# Minibinder replacements against a Listeria winged helix-turn-helix protein

The target is an ArnR1-like winged helix-turn-helix domain-containing protein from Listeria, possibly just one domain of it. Its site spans a helical face, where hydrophobic side chains lie among basic ones, and neighboring strands and loops.

Target sequence: MREDGKICALDLMRYLKNHGSFVLNISLPNELKIYSHKQVNEILETLFHYHLLFKIYGKRGLEKYSLTNRGKYVMNKIDSRI

Starting 93-residue binder: SKLKKELKKLRFELGDRLIKKPSNLGDFQDEIKEFIGEFYLENGGENFPDYDEEEVKEYMGDEEDYKVEEEPIKLDEEDKKILKKMKKIKKLL

Computed backbone of the complex, before any changes:
């Protein structure tokens, strides 16, 4: 759980960095299919409350998530360690 | 050095004050806190925009009726004091 949560969070943030935004209420993209919707949702909410994401509400209440400037900074710092 | 260790501690302290939700991310939370503190040190405080409005328009395409939700960060007086101390230490390094 604890390492799985970190790995899920990293995969989510990397996905958002590469693709711009994410819609939770549809099929998970291939990069994230190893996780359940419940786990992805829990991690997204954590990252949102960490001020790394913002939410966009469109038609029919579909939620999109995207990286804040803080989230982009954090992901870039993590990636530069590779 | 002693100053580098104190700066690292203050970056974490600022991030820790700004992130109040219990963590399911273990030690990754600590890294996030430190990088958030560093973000504010490097970007000059609270006046930085949280997102790019043009980028959001691209994500939403033709959709006109959308709302953006974020949890705002507001630096209180103690947060600003910590940031000021970090800026002083960075100048000495």
């Amino acid at each position: 759980m604890r390492e799985d949560g970190k790995i899920c969070a990293l995969d989510l943030m990397r996905y958002l960095k590469n693709h711009g935004s994410f819609v939770l209420n549809i099929s998970l993209p291939n990069e994230l299919k190893i996780y359940s919707h419940k786990q992805v949702n829990e991690i997204l909410e954590t990252l949102f409350h960490y001020h790394l994401l913002f939410k966009i509400y469109g038609k029919r209440g579909l939620e999109k998530y995207s990286l804040t400037n803080r989230g982009k900074y954090v992901m870039n710092k993590i990636d530069s360690r590779i | 050095s002693k100053l580098k260790k104190e700066l690292k501690k203050l970056r974490f302290e600022l991030g820790d004050r700004l992130i109040k939700k219990p963590s399911n991310l273990g030690d990754f939370q600590d890294e996030i806190k430190e990088f958030i503190g560093e973000f504010y040190l490097e970007n000059g405080g609270e006046n930085f925009p949280d997102y790019d409005e043009e980028e959001v328009k691209e994500y939403m395409g033709d959709e006109e009726d959308y709302k953006v939700e974020e949890e705002p960060i507001k630096l209180d007086e103690e947060d600003k004091k910590i940031l000021k101390k970090m800026k002083k230490i960075k100048k000495l390094l």

Every structure and binding effect here comes from computation, not experiment. Each mutant is built on the current lead, initially the starting binder. Residues belong to the binder unless labelled as the target's.

## 1. Gln29Trp/Asp50Asn/Glu70Ser

Q: Gln29 in helix 2 hydrogen-bonds to target Tyr50, and loop residue Asp50 forms a salt bridge with target Arg70. Where does this mutant stand?

A: Behind the current lead in predicted binding. Asn50 trades the salt bridge for a hydrogen bond. Trp29 reaches target Leu52 while Ile32 and Ile36 lose it, suggesting crowding.

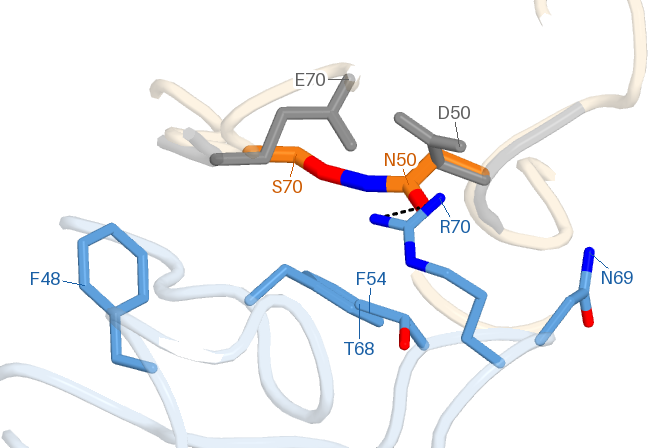
Asp50Asn and Glu70Ser near target Arg70 and Phe54, with old side chains gray, new ones orange and target residues blue. Here and below, any dashes link polar atoms that lie close in one sampled model; the text goes by what most predictions agree on, which may be fewer bonds.

## 2. Gln29Tyr/Tyr59Val/Lys67Tyr/Glu70Lys

Q: Tyr59 in helix 3 rests against target Gly20, Ser21 and Ser66. What is this mutant's predicted effect on binding?

A: Decline. Val59 loses target Gly20 and Ser66, perhaps being too short, though the other replacements may contribute.

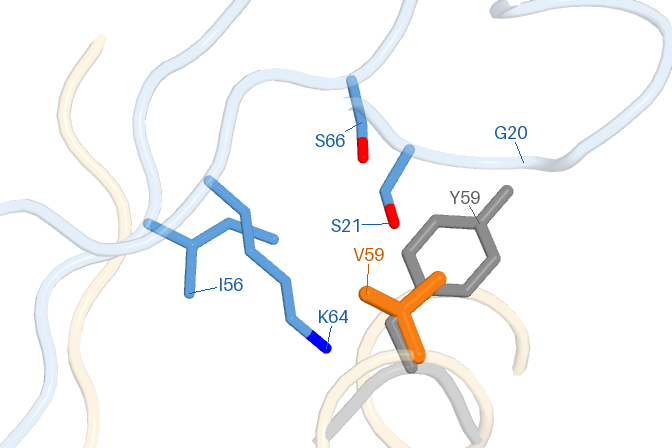
Tyr59Val near target Gly20, Ser21 and Ser66.

## 3. Lys67Ile/Glu70Ile/Glu71Pro

Q: Strand residue Lys67 pairs with target Tyr57, and loop residue Glu71 hydrogen-bonds to target His49. How does modelled binding shift, if at all?

A: It doesn't appreciably, so the lead stays. Ile67 preserves the backbone pairing. Ile70 meets target Phe54 and Pro71 meets target His51, possibly offsetting the lost hydrogen bond.

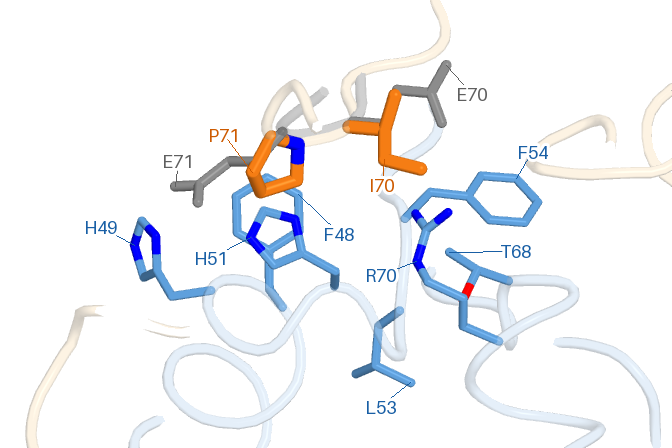
Glu70Ile and Glu71Pro near target Phe48, His51 and Phe54.

## 4. Ile19Met/Val56Gln/Glu69Ser/Pro72Leu

Q: Val56 in helix 3 touches target Phe54 and Ile56, while strand residue Glu69 pairs with target Lys55. Before I order this mutant, what should I expect?

A: Binding is predicted to suffer. The binder shifts, Gln56 disengages, and Ser69 and Leu72 meet target Glu45. Losing hydrophobic packing and a strand pairing is a plausible cause.

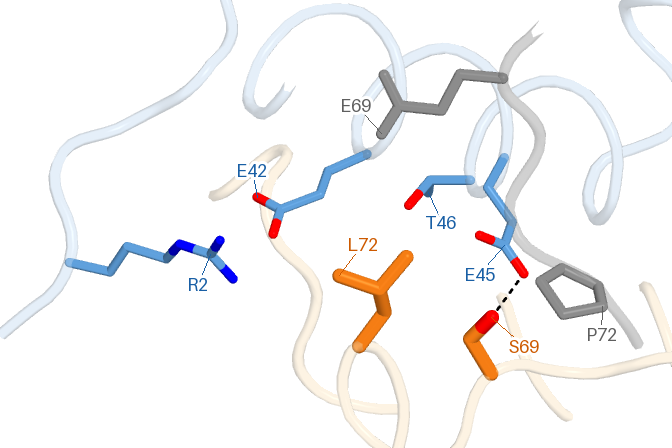
Glu69Ser and Pro72Leu near target Glu42 and Glu45, with the old binder overlaid on the new pose.

## 5. Ile19Phe/Asp50Glu/Tyr66Phe/Glu71Ser

Q: Asp50 lies against target Arg70, and Glu71 against target Phe48 and His49. Quick question: does this mutant bind better?

A: No, it is predicted to bind worse. Glu50 keeps the salt bridge but loses the packing, and Ser71 gives up target His49. Either could matter.

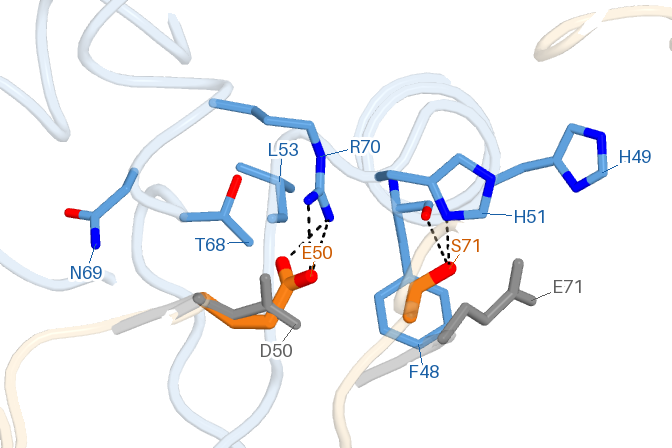
Glu71Ser and Asp50Glu near target His49, His51 and Arg70.

## 6. Asp27Phe/Phe39Leu/Glu63Arg/Ile73Thr

Q: Phe39 in helix 2 covers target Asn69, Arg70 and Tyr73, and loop residue Ile73 touches target His51 and Arg70. Where does this mutant place?

A: Behind the current lead, as modelled. Leu39 loses target Asn69 and Thr73 loses target His51. Reduced packing may outweigh Arg63's new salt bridge to target Glu63.

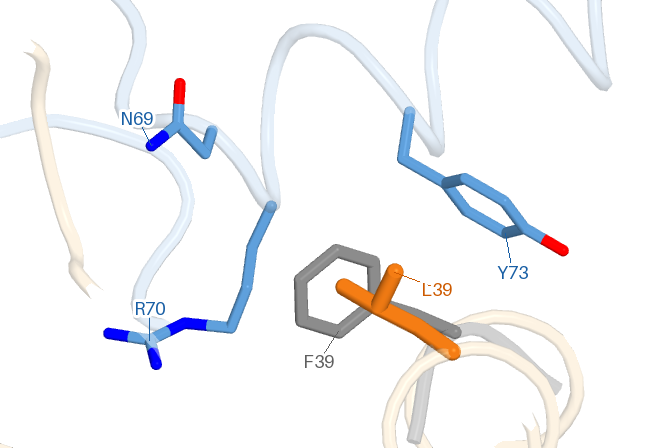
Phe39Leu near target Asn69, Arg70 and Tyr73.

## 7. Ser23Gln/Tyr40Gln/Glu42Lys

Q: Loop residue Ser23 hydrogen-bonds to target Tyr50, as Tyr40 in helix 2 does to target Arg70. What is the predicted binding effect?

A: Negligible. The lead stays. Both positions still hydrogen-bond to the same partners, Gln23 through its backbone, which may explain the tolerance.

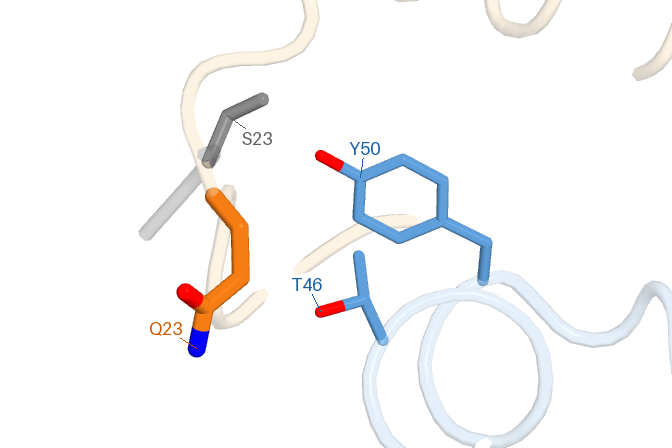
Ser23Gln near target Thr46 and Tyr50.

## 8. Phe35Leu/Phe48Tyr/Glu71Phe

Q: Phe35 in helix 2 contacts target Val74, Lys77 and Ile78, and Glu71 contacts target Phe48 and His49. Does computed binding shift?

A: It shifts upward, making this the current lead. Leu35 keeps those partners, and Tyr48 has no stable contact. Phe71 lies against target Phe48, His49 and His51, an aromatic patch that plausibly suits a ring, though no replacement is tested alone.

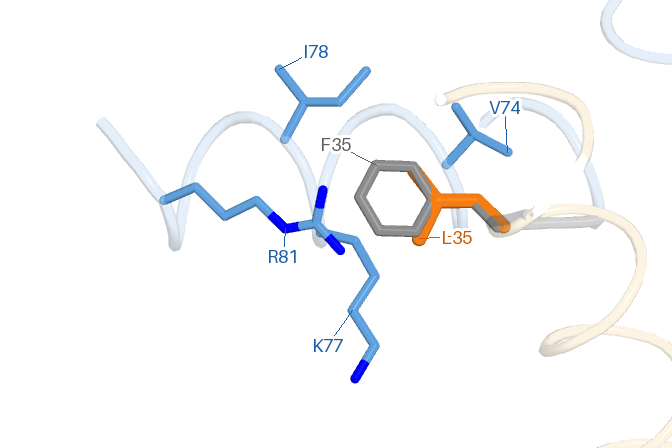
Phe35Leu near target Val74, Lys77 and Ile78.

## 9. Glu42Phe/Asp50Leu/Met60Arg

Q: Asp50 engages target Thr68, Asn69 and Arg70, while Met60 in helix 3 touches target Ile56 and Lys64. Before ordering, do these replacements help or hurt?

A: They hurt predicted binding. Leu50 keeps only its backbone bond, and Arg60 disengages, probably a poor match for a hydrophobic spot beside a lysine.

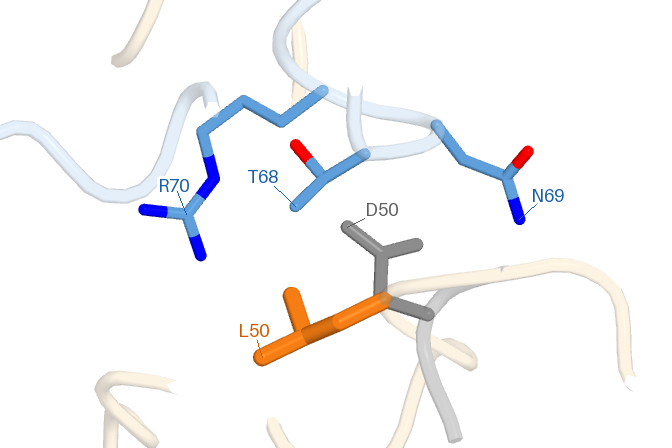
Asp50Leu near target Thr68, Asn69 and Arg70.

## 10. Glu13Lys/Asn43Ile/Glu70Val

Q: Asn43 in helix 2 grazes target Tyr73, and loop residue Glu70 now forms a salt bridge with target Arg70. Briefly, does this mutant bind better?

A: Yes, predicted binding goes up, and it becomes the current lead. Ile43 settles against target Tyr73, perhaps compensating for the bridge Val70 cannot make. Lys13 in helix 1 has no lasting contact.

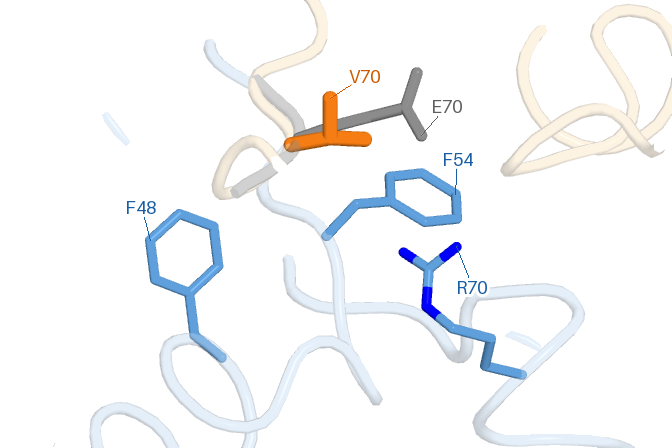
Glu70Val near target Phe48, Phe54 and Arg70.

## 11. Asn24Asp/Gln29Glu/Tyr48Glu/Tyr59Leu

Q: The old residues touch target Thr46, Tyr50, Asn69 and Gly20, respectively. Where does this mutant stand?

A: Ahead in predicted binding, so it is carried forward. Loop residue Asp24 gains a salt bridge to target Arg2. Glu29 and Leu59 keep those partners, while Glu48 loses contact. Added negative charge may suit this basic site.

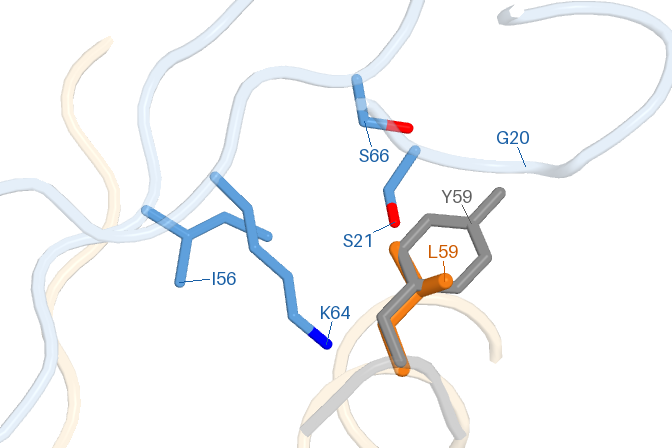
Tyr59Leu near target Gly20, Ser21 and Lys64.

## 12. Leu35Trp/Ile36Lys/Glu69Tyr

Q: Leu35 sits on target Val74 and Ile78, Ile36 touches target Leu52, and Glu69 hydrogen-bonds to target Tyr57. A verdict on the predicted binding effect?

A: Decline, and a large one. Trp35 moves to target Tyr50, which Glu29 loses. Lys36 disengages, and Tyr69 drops the side-chain hydrogen bond. Bulk and charge probably disrupt helix 2's hydrophobic face.

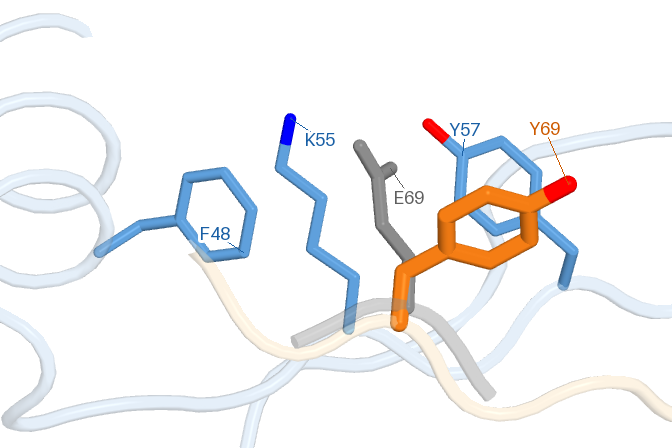
Glu69Tyr near target Phe48, Lys55 and Tyr57.

## 13. Ile43Glu/Asp50Asn/Tyr66Phe

Q: The old residues contact target Tyr73, Arg70 and Ile56, respectively. How does modelled binding shift, if at all?

A: Sharply downward. All three partners remain, but Asn50 cannot form the salt bridge. That likely contributes, though the contacts hardly explain so large a drop.

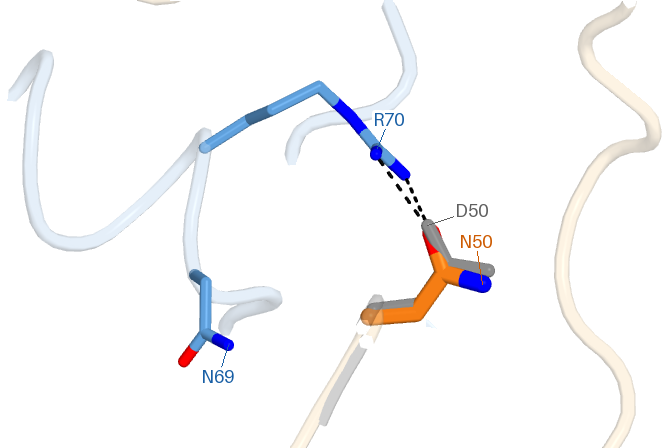
Asp50Asn near target Asn69 and Arg70.

## 14. Glu29Asn/Lys67Val/Phe71Ser

Q: Phe71 spans target Phe48, His49 and His51. Before this mutant goes on my order sheet, how does it fare?

A: Binding is expected to suffer. Asn29 and Val67 preserve their contacts, while Ser71 hydrogen-bonds to target His51 but packs against neither histidine. The missing ring is the likeliest cause.

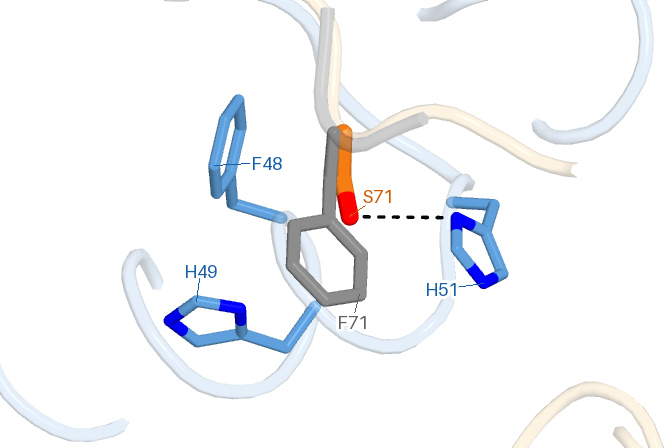
Phe71Ser near target Phe48, His49 and His51.

## 15. Glu31Gly/Glu42Gln/Glu63Asp

Q: Glu31 in helix 2 forms a salt bridge with target Arg81, and loop residue Glu63 hydrogen-bonds to target Lys59's backbone. Quickly, is this mutant better?

A: No, predicted binding is worse. Both interactions disappear, and Phe28 and Leu35 lose target Ile78, perhaps because glycine loosens the helix.

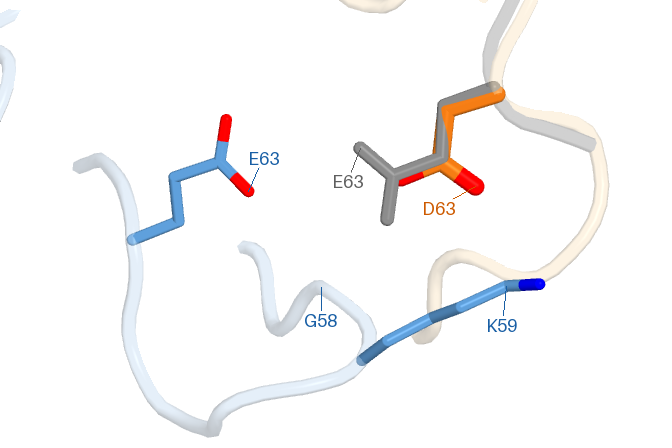
Glu63Asp near target Gly58, Lys59 and Glu63.

## 16. Leu18Ile/Leu25Met/Asp50Tyr/Leu59Phe

Q: Leu18 in helix 1 bonds through its backbone to target His51, loop residue Leu25 touches target Thr46, and Asp50 bridges to target Arg70. Where does this mutant land?

A: Far behind the current lead in predicted binding. Those interactions vanish, although Tyr50 rests on target Arg70. Phe59 adds target Ser66, apparently too little to compensate.

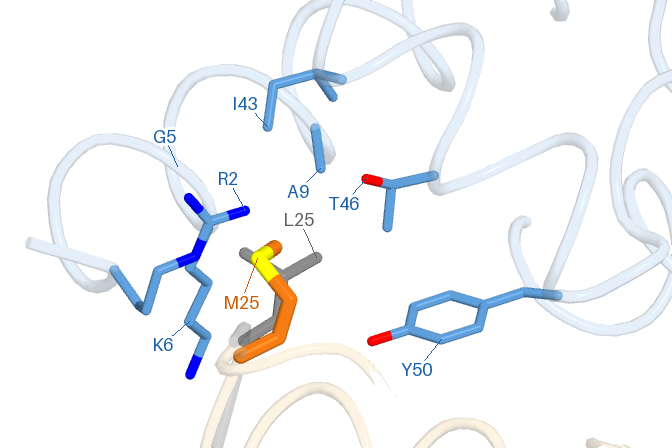
Leu25Met near target Gly5, Thr46 and Tyr50.

## 17. Ile32Trp/Tyr51Leu/Val68Tyr

Q: Ile32 in helix 2 sits against target Tyr50 and Leu52, while Tyr51 and Val68 touch target Phe54. What happens to computed binding?

A: Decline, a steep one. Leu51 and Tyr68 keep their partner. Trp32 reaches further, to target Leu10, Met13, Val74 and Ile78, but Ser23 and Leu25 lose target Tyr50. The bulky ring may pry that loop away.

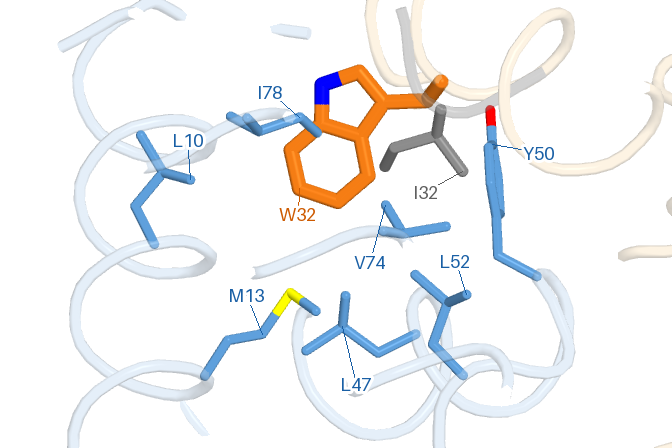
Ile32Trp near target Leu10, Met13, Tyr50 and Leu52.

## What this target wants

The best design is mutant 11, which also carries the replacements of mutants 8 and 10. It is predicted to bind far better than the start, with a confidently modelled interface.

Final sequence: SKLKKELKKLRFKLGDRLIKKPSDLGDFEDEIKELIGEFYLEIGGENEPDYDEEEVKELMGDEEDYKVEVFPIKLDEEDKKILKKMKKIKKLL

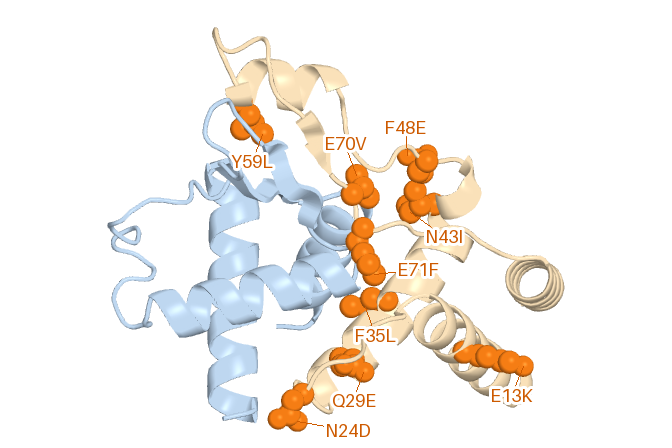
The final complex, target pale blue and binder pale orange, with side chains that differ from the start as orange spheres.

Because replacements come in groups, single-position preferences are inferences. The predictions favor a hydrophobic face on helix 2, with phenylalanines at 28 and 39 and medium aliphatic side chains at 32, 35, 36 and 43. They also favor an aromatic ring at 71, hydrophobic Val56 and Met60 against the target's strands, and backbone pairing at 67 and 69.

Acidic residues at 24, 31 and 50 complement target Arg2, Arg81 and Arg70. Aspartate looks best at 50, since every mutant replacing it falls behind, even with glutamate.

The predictions disfavor tryptophan at 29, 32 or 35, glycine at 31, serine at 69 or 71, and polar or charged side chains at 36, 56 and 60.